Side-chain swaps in a nanobody against a DUF4911 protein

The target is the DUF4911 domain-containing protein from Thermodesulfobacterium: MRSGYFLVKVNPSQIAFFKFILEGYDHLSSLTILDPKSGLTKIYFYPKNLIFVNDLLEYLKEKLEIEILETSVSFN

The starting nanobody, numbered sequentially along its chain: QVQLVESGGGLVQAGGSLRLSCAASRRIADRFAMAWFRQAPGKEREFVAKISKSGSTTTYGDSVKGRFTISRDNAEYLVYLQMDSLKPEDTAVYYCAAGPPLIRNTPSRNFVYWGQGTQVTVSS

Backbone model:
Amino acid sequence: MRSGYFLVKVNPSQIAFFKFILEGYDHLSSLTILDPKSGLTKIYFYPKNLIFVNDLLEYLKEKLEIEILETSVSFN
Amino acid sequence: QVQLVESGGGLVQAGGSLRLSCAASRRIADRFAMAWFRQAPGKEREFVAKISKSGSTTTYGDSVKGRFTISRDNAEYLVYLQMDSLKPEDTAVYYCAAGPPLIRNTPSRNFVYWGQGTQVTVSS
């Protein structure tokens, strides 16, 4: 099973909080901080968890100013 | 897995109109933005239109702005593309697609679920 990912931009001042939240769900996804100054992160997840990850990001979107810059998900 | 199914394609004279429909499962329609793309022979897949999850926000490709209208019926899980003032250049296979509502841009790779496509042919 290949992981998919979202390339995600968040408010840079909230990046530590974002990482803390995502680490609470590390069996469903994992987050790598690519550039803390710009708020750039990459979230890896197996495609079966796409809906969960999407719903979590939408739940957090207003507080963290979340945008998805790139999506890579393939279902086999 | 969840499926998107397009319908309504066909042959139409230039200047005419056609309406495409996309049936989506509830899980997709309730969670995702919906879009139409098209692909003409020998060309790359082109963004046509996107509608937000709620239906309140729409975005159009430059080549169809003013002529095409995307809409959705969230009670029936349908997405429509009304195509008016059709030109031969609109000839393509049209695809319904779904992607995360938080995407900033509309390249085809940002859309995760795809239909099979429906052919639209505009004759002069």
């Amino acid at each position: 099973m290949r992981s998919g990912y979202f390339l995600v931009k968040v408010n840079p001042s909230q990046i530590a909080f974002f990482k803390f939240i995502l680490e609470g769900y590390d069996h469903l996804s994992s987050l790598t901080i690519l550039d803390p100054k710009s708020g750039l992160t990459k979230i890896y997840f197996y495609p079966k968890n796409l809906i969960f990850v999407n719903d979590l990001l939408e739940y957090l979107k207003e507080k963290l100013e979340i945008e998805i810059l790139e999506t890579s998900v393939s279902f086999n | 897995q969840v499926q998107l199914v397009e319908s309504g394609g066909g042959l139409v004279q230039a200047g005419g109109s056609l309406r495409l429909s996309c049936a989506a499962s509830r899980r997709i329609a309730d969670r995702f933005a919906m879009a139409w793309f098209r692909q003409a022979p020998g060309k790359e897949r082109e963004f046509v239109a996107k509608i937000s999850k709620s239906g309140s926000t729409t975005t159009y490709g430059d080549s169809v702005k003013g002529r095409f209208t995307i809409s959705r019926d969230n009670a029936e899980y349908l997405v429509y593309l009304q195509m008016d003032s059709l030109k031969p250049e609109d000839t393509a296979v049209y695809y319904c697609a779904a992607g995360p509502p938080l995407i900033r841009n509309t390249p085809s790779r940002n859309f995760v679920y795809w239909g099979q496509g429906t052919q639209v042919t505009v004759s002069s």

All structures and outcomes here are computed predictions, with no affinity measurements behind them.

What happens when the starting design, our template, takes F32A and R109A? The variant is a far poorer predicted binder, with no reliable placement on the target. In the template, Phe32 of CDR1 rests against the target's helical Leu50, Ile51 and Asn54, while Arg109 of CDR3 forms a salt bridge with the target's Glu70. Alanine offers neither bulk nor charge, so either loss could matter.

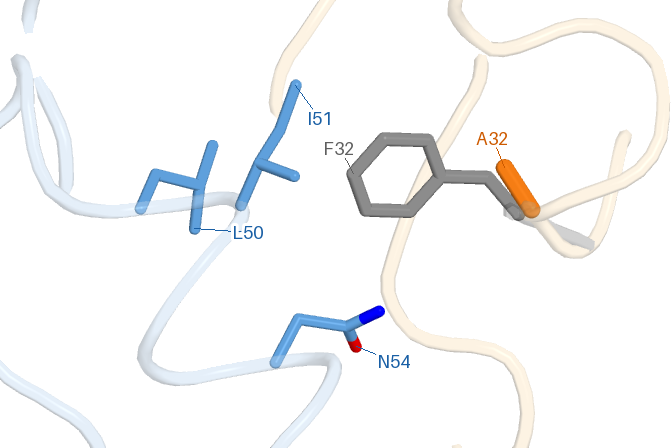
F32A, laid onto the earlier pose near Leu50, Ile51 and Asn54, with the old side chain gray, the new one orange and target residues blue. Here and below, any dashes link polar atoms that lie close in one sampled model; only those that persist from model to model count as bonds in the text.

How about K53L, L102M and R109Y? The modelled interface deteriorates sharply. Leucine at 53, in CDR2, gives up the salt bridge to the target's Glu58, and tyrosine at 109 touches Glu70 without pairing with its charge. Met102 still reaches the target's Leu57, Glu58, Lys61 and Ile68, but loses Ile66. The backbone hydrogen bonds from binder positions 102 and 104 to Ile68 also disappear, suggesting that CDR3 no longer lines up with that strand.

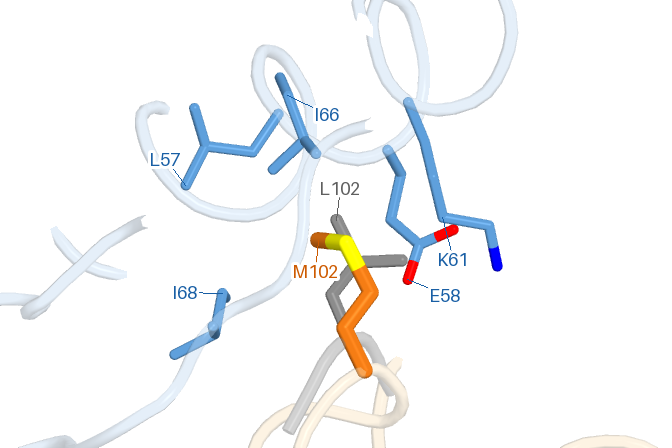
L102M beside the target's Leu57, Glu58, Lys61, Ile66 and Ile68.

What do I103L and P107R, both in CDR3, bring? This variant is superior by the score and becomes the template. Leu103 touches the target's Ile68 just as isoleucine did, and position 107 makes no lasting contact either way. The gains lie nearby: the binder's Pro100 reaches Thr71, Asn105 hydrogen-bonds to the backbone of Leu69, and the backbone of Asn110 bonds to Thr71. The loop may be settling closer to the target's strand, though neither swap can be credited alone.

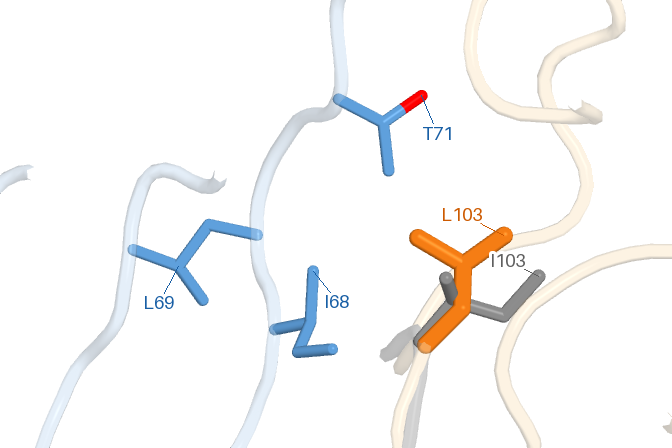
I103L with the target's Ile68, Leu69 and Thr71.

Now suppose we add D30E, G99A and V112I? Together they are predicted to stabilize the complex, and all are carried into the template. Binder positions 30 and 99 have no sustained contact before or after. At 112, in CDR3, the slightly larger isoleucine keeps the target's Leu50 and Val73 and trades Phe75 for Thr71. It may fit this largely nonpolar patch better, or alanine may stiffen the base of the loop; the variant cannot separate these ideas.

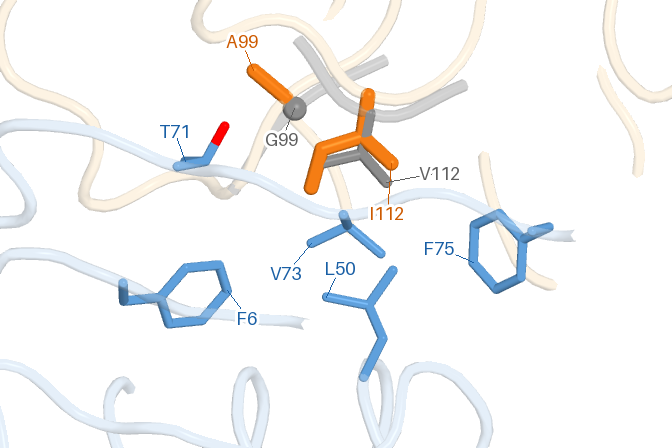
V112I and G99A with the target's Phe6, Leu50, Thr71, Val73 and Phe75.

Where do L102N, R104Y and N110S take us? The result is far inferior by the score, and the template stays. Leu102 lay between the target's helix and strand, touching Leu57, Glu58, Lys61, Ile66 and Ile68; polar asparagine keeps only Ile68. Tyr104 leaves the target's Glu67 for Leu69, and the shorter Ser110 loses asparagine's side-chain bonds to the backbone of Leu69 and Thr71. All three positions retain their own backbone hydrogen bonds, which suggests those alone are insufficient.

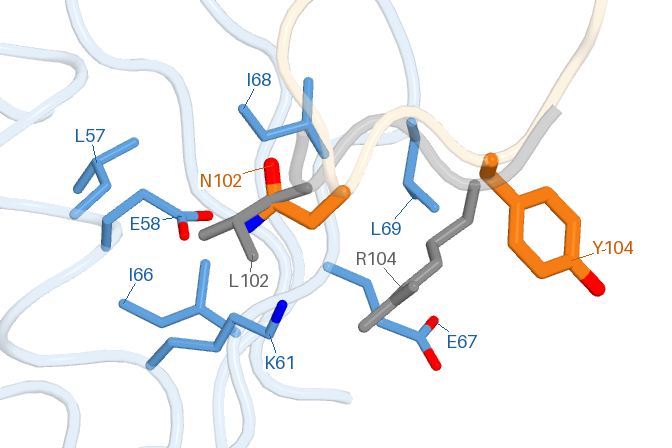
L102N and R104Y among the target's Leu57, Glu58, Lys61 and Ile66 through Leu69.

What if E30D and L103I restore starting residues, alongside I112P? The variant is predicted to destabilize the complex greatly. Asp30 stays out of contact, and Ile103 actually adds the target's Leu69 and Glu70. But Pro112 loses Thr71, and the binder's Phe32, Pro100 and Leu102 part from Ile51, Ile68 and Ile66 respectively. Proline's constrained backbone may distort the loop, costing more than the new contacts return.

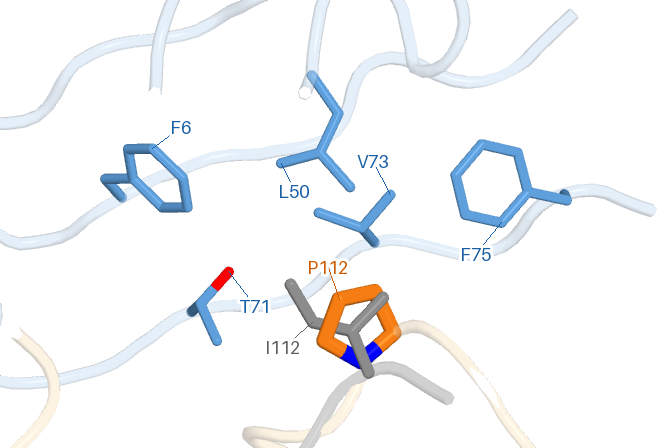
I112P with the target's Phe6, Leu50, Thr71, Val73 and Phe75.

And L103I with R107P and R109K? This is a poorer predicted binder than the template. Ile103 still touches the target's Ile68, Pro107 gives up a faint contact with Glu70, and Lys109 preserves the Glu70 salt bridge while adding a backbone bond to Thr71. However, the binder's Asn105 loses its bond to Leu69, and Arg104 comes near the target's Lys9, a like charge. That Asn105 bond arrived with Leu103 and Arg107, consistent with the pair helping to shape the loop.

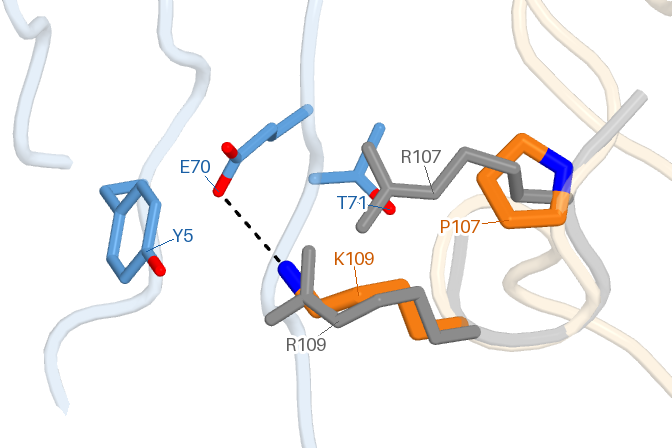
R109K and R107P near the target's Tyr5, Glu70 and Thr71.

How does the template respond to R31Y and P100N? It becomes a much poorer predicted binder, whose position on the target is uncertain. Arg31, in CDR1, lay against the target's Ile51 and paired with Asp55, a salt bridge tyrosine cannot make. Pro100 nestled against the target's Phe6, Ile68 and Thr71, a mostly nonpolar site that probably suits a compact ring better than an amide.

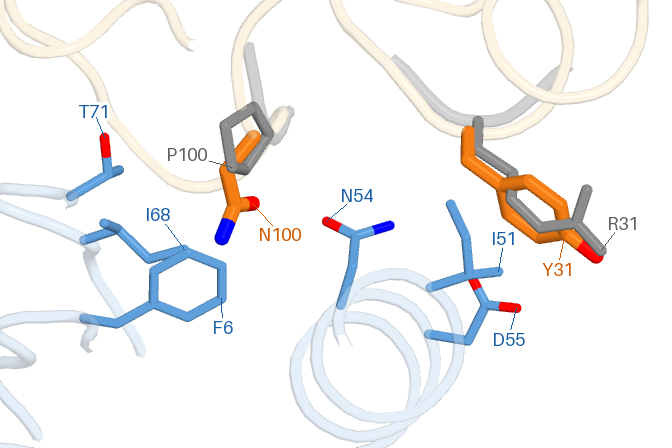
P100N and R31Y, laid onto the earlier pose, with the target's Phe6, Ile51, Asn54, Asp55, Ile68 and Thr71.

What comes of exchanging hydrophobic residues through F32L and I112M? The modelled interface deteriorates markedly. Leu32 keeps the target's Ile51 but loses Leu50 and Asn54, while Met112 trades Thr71 for Phe6. New hydrogen bonds, from the binder's Arg31 to Asn54 and Asn110 to Glu70, do not make up the difference. Shape seems to matter here as well as hydrophobicity.

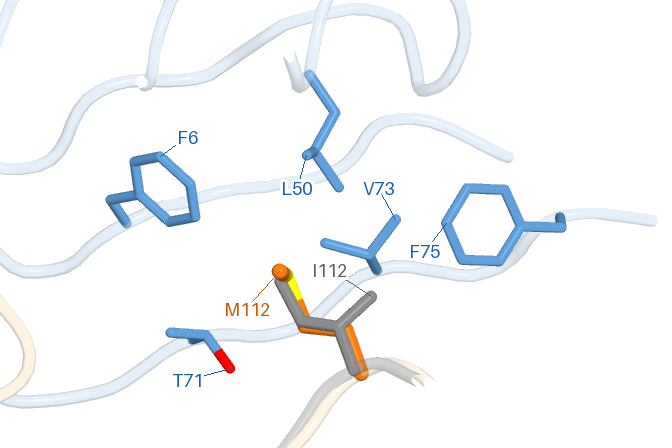
I112M with the target's Phe6, Leu50, Thr71, Val73 and Phe75.

What about the neighboring swaps I112F and Y113L? The variant is inferior by the score. Phe112 reaches the target's Phe75 at the expense of Thr71. Tyr113 had covered Leu50 and Phe75, whereas leucine merely grazes Phe75, and the binder's Phe32 also slips off Leu50 and Ile51. A ring at 112 apparently does not replace a ring at 113.

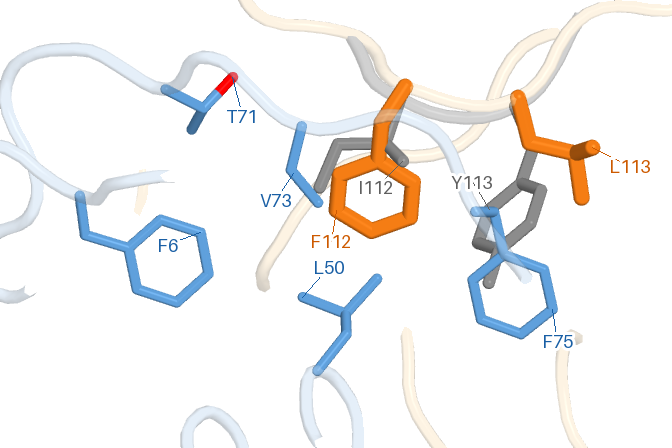
I112F and Y113L with the target's Phe6, Leu50, Thr71, Val73 and Phe75.

How do P100L, R109D and I112W fare? They are predicted to destabilize the complex severely, leaving no dependable binding arrangement. Aspartate at 109 would face the target's Glu70 with a like charge where arginine formed a salt bridge. Leu100 and Trp112 would both add bulk where the template's smaller residues already meet the target's Thr71. Repulsion and crowding are both plausible.

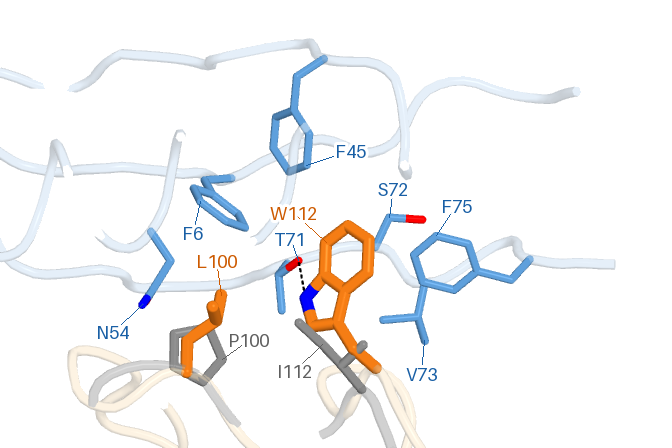
I112W and P100L with the target's Phe6, Phe45, Asn54, Thr71, Ser72, Val73 and Phe75.

What if P100L comes with L102A and Y113L instead? This combination is far inferior by the score, and no trustworthy pose emerges. Alanine is too short to span the target's Leu57 and Ile66 as Leu102 did. The binder also gives up its proline against Phe6 and its aromatic ring against Phe75, so several nonpolar anchors are probably disturbed at once.

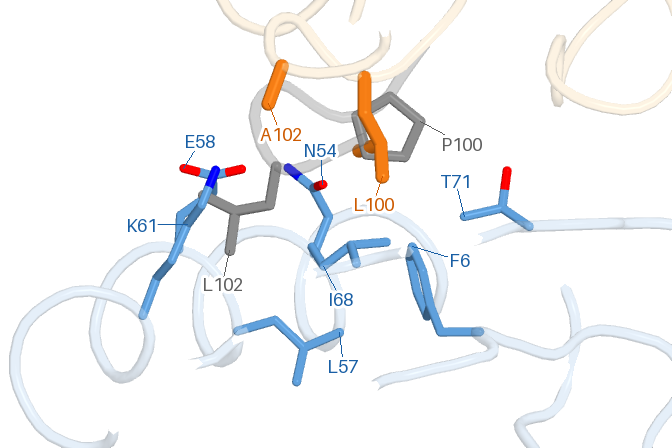
P100L and L102A with the target's Phe6, Asn54, Leu57, Glu58, Lys61, Ile68 and Thr71.

What would you expect from R104I and Y113S? The variant is a far poorer predicted binder and cannot be placed with confidence. Arg104 lay along the target's Glu67 while its backbone bonded to Ile68. Isoleucine could keep that backbone bond but offers nothing to an acidic neighbor, and small, polar Ser113 would likely leave the target's Leu50 and Phe75 uncovered.

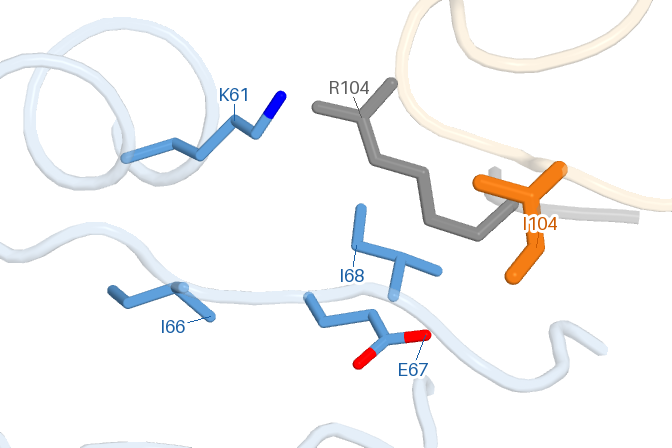
R104I near the target's Lys61, Ile66, Glu67 and Ile68.

Next, what do F32M, F111V and Y113W do? The variant is about level by the score, so the template is kept. Met32 retains only the target's Asn54, position 111 just brushes Thr71 either way, and Trp113 covers Leu50 and Phe75 as tyrosine did. Some CDR3 contacts fade too, including the bond from Asn105 to the target's Leu69. The contacts do not explain the tie, although the larger ring at 113 might compensate. Phe32 is evidently replaceable in this combination.

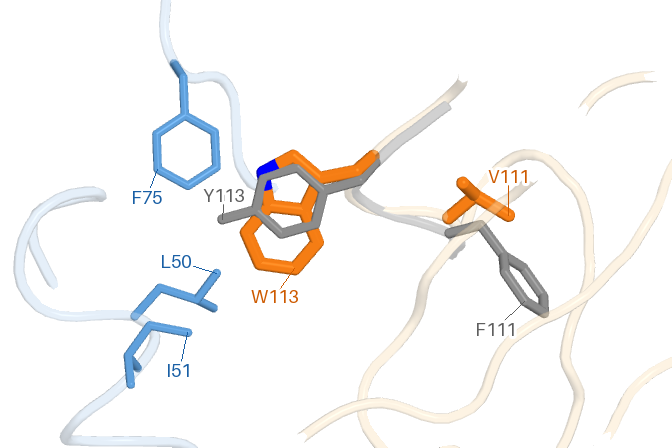
Y113W and F111V with the target's Leu50, Ile51 and Phe75.

What follows from R27Y, R31E and R107L? The modelled interface deteriorates greatly, and the nanobody shifts on the target. Tyr27, in CDR1, leans more firmly on the target's Ile51, but Glu31 loses both Ile51 and the salt bridge to Asp55. Phe32 also leaves Ile51, and Leu107 no longer skims Glu70. Charge reversal opposite Asp55 is a likely contributor, though it is not isolated.

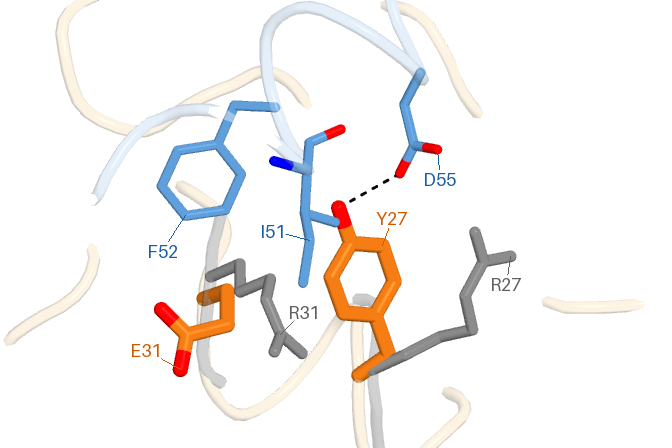
R31E and R27Y, with the old binder laid onto the new pose, near the target's Ile51, Phe52 and Asp55.

How does P100L behave when paired with L103D? The pair is predicted to destabilize the complex strongly, and the pose is unresolved. Aspartate replaces a leucine that touched the target's Ile68, putting negative charge beside a strand bearing Glu67 and Glu70. Every variant that replaces the binder's Pro100 has lost a credible pose, which suggests proline matters, although other swaps always came along.

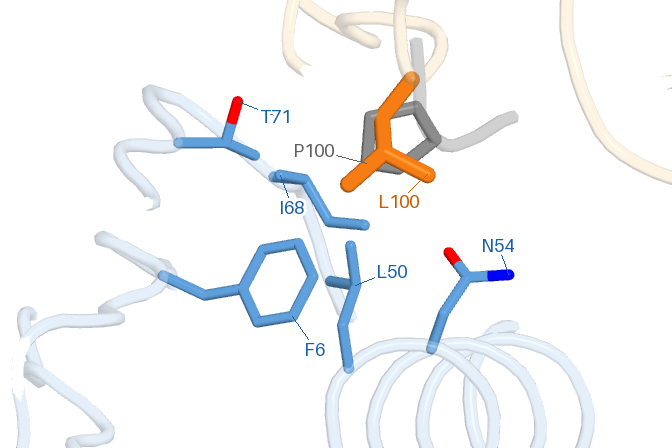
P100L with the target's Phe6, Leu50, Asn54, Ile68 and Thr71.

And F32W, P101R and N110S together? The variant is a much poorer predicted binder, without a convincing docked position. Tryptophan may crowd the target's helix at Leu50, Ile51 and Asn54. Arg101 could in principle pair with the target's Glu58, which Pro101 touched, but it removes proline's restraint on the loop. Serine at 110, as before, may be too short to bond to the target's backbone.

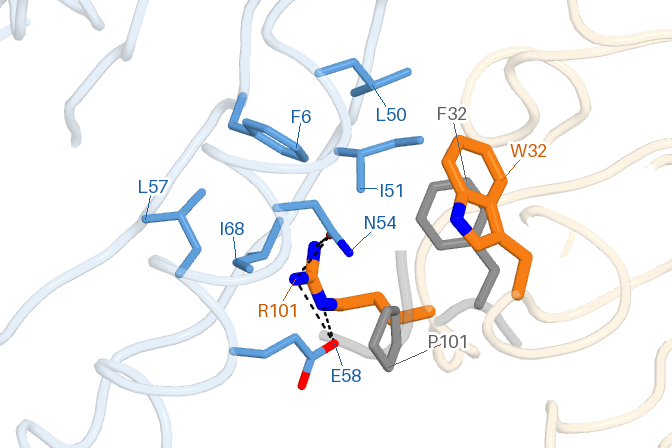
P101R and F32W with the target's Phe6, Leu50, Ile51, Asn54, Leu57, Glu58 and Ile68.

The best design overall is therefore the template carrying D30E, G99A, I103L, P107R and V112I. It is a far better predicted binder than the start, with a confidently modelled interface.

Its sequence is: QVQLVESGGGLVQAGGSLRLSCAASRRIAERFAMAWFRQAPGKEREFVAKISKSGSTTTYGDSVKGRFTISRDNAEYLVYLQMDSLKPEDTAVYYCAAAPPLLRNTRSRNFIYWGQGTQVTVSS

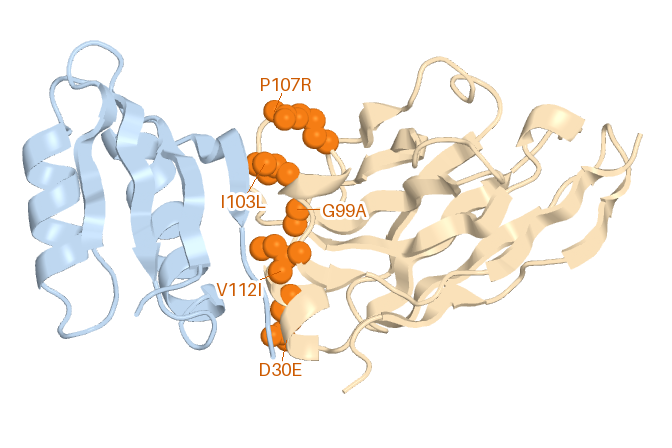
The whole final complex, with the target pale blue, the binder pale orange and the side chains that differ from the start as orange spheres.

So what does this target want? The predictions favor a CDR3 running along the target's strand, with backbone bonds from binder positions 102 and 104 to Ile68, and asparagines at 105 and 110 bonding around Leu69 and Thr71. They favor prolines at 100 and 101, leucine at 102 between helix and strand, and Leu103 together with Arg107. The target's Leu50, Val73 and Phe75 patch suits isoleucine at 112 and a large aromatic at 113. Phenylalanine at 32 covers the adjoining helix, with methionine tolerated in one combination.

Around this core, the predictions favor positive side chains facing the target's acids: Arg31 for Asp55, Lys53 for Glu58, Arg104 beside Glu67 and Arg109 for Glu70. They disfavor neutral or acidic residues at those positions, small or polar replacements for the nonpolar anchors, and proline or added bulk at 112. Since the swaps always came in groups, each single-position preference remains an inference.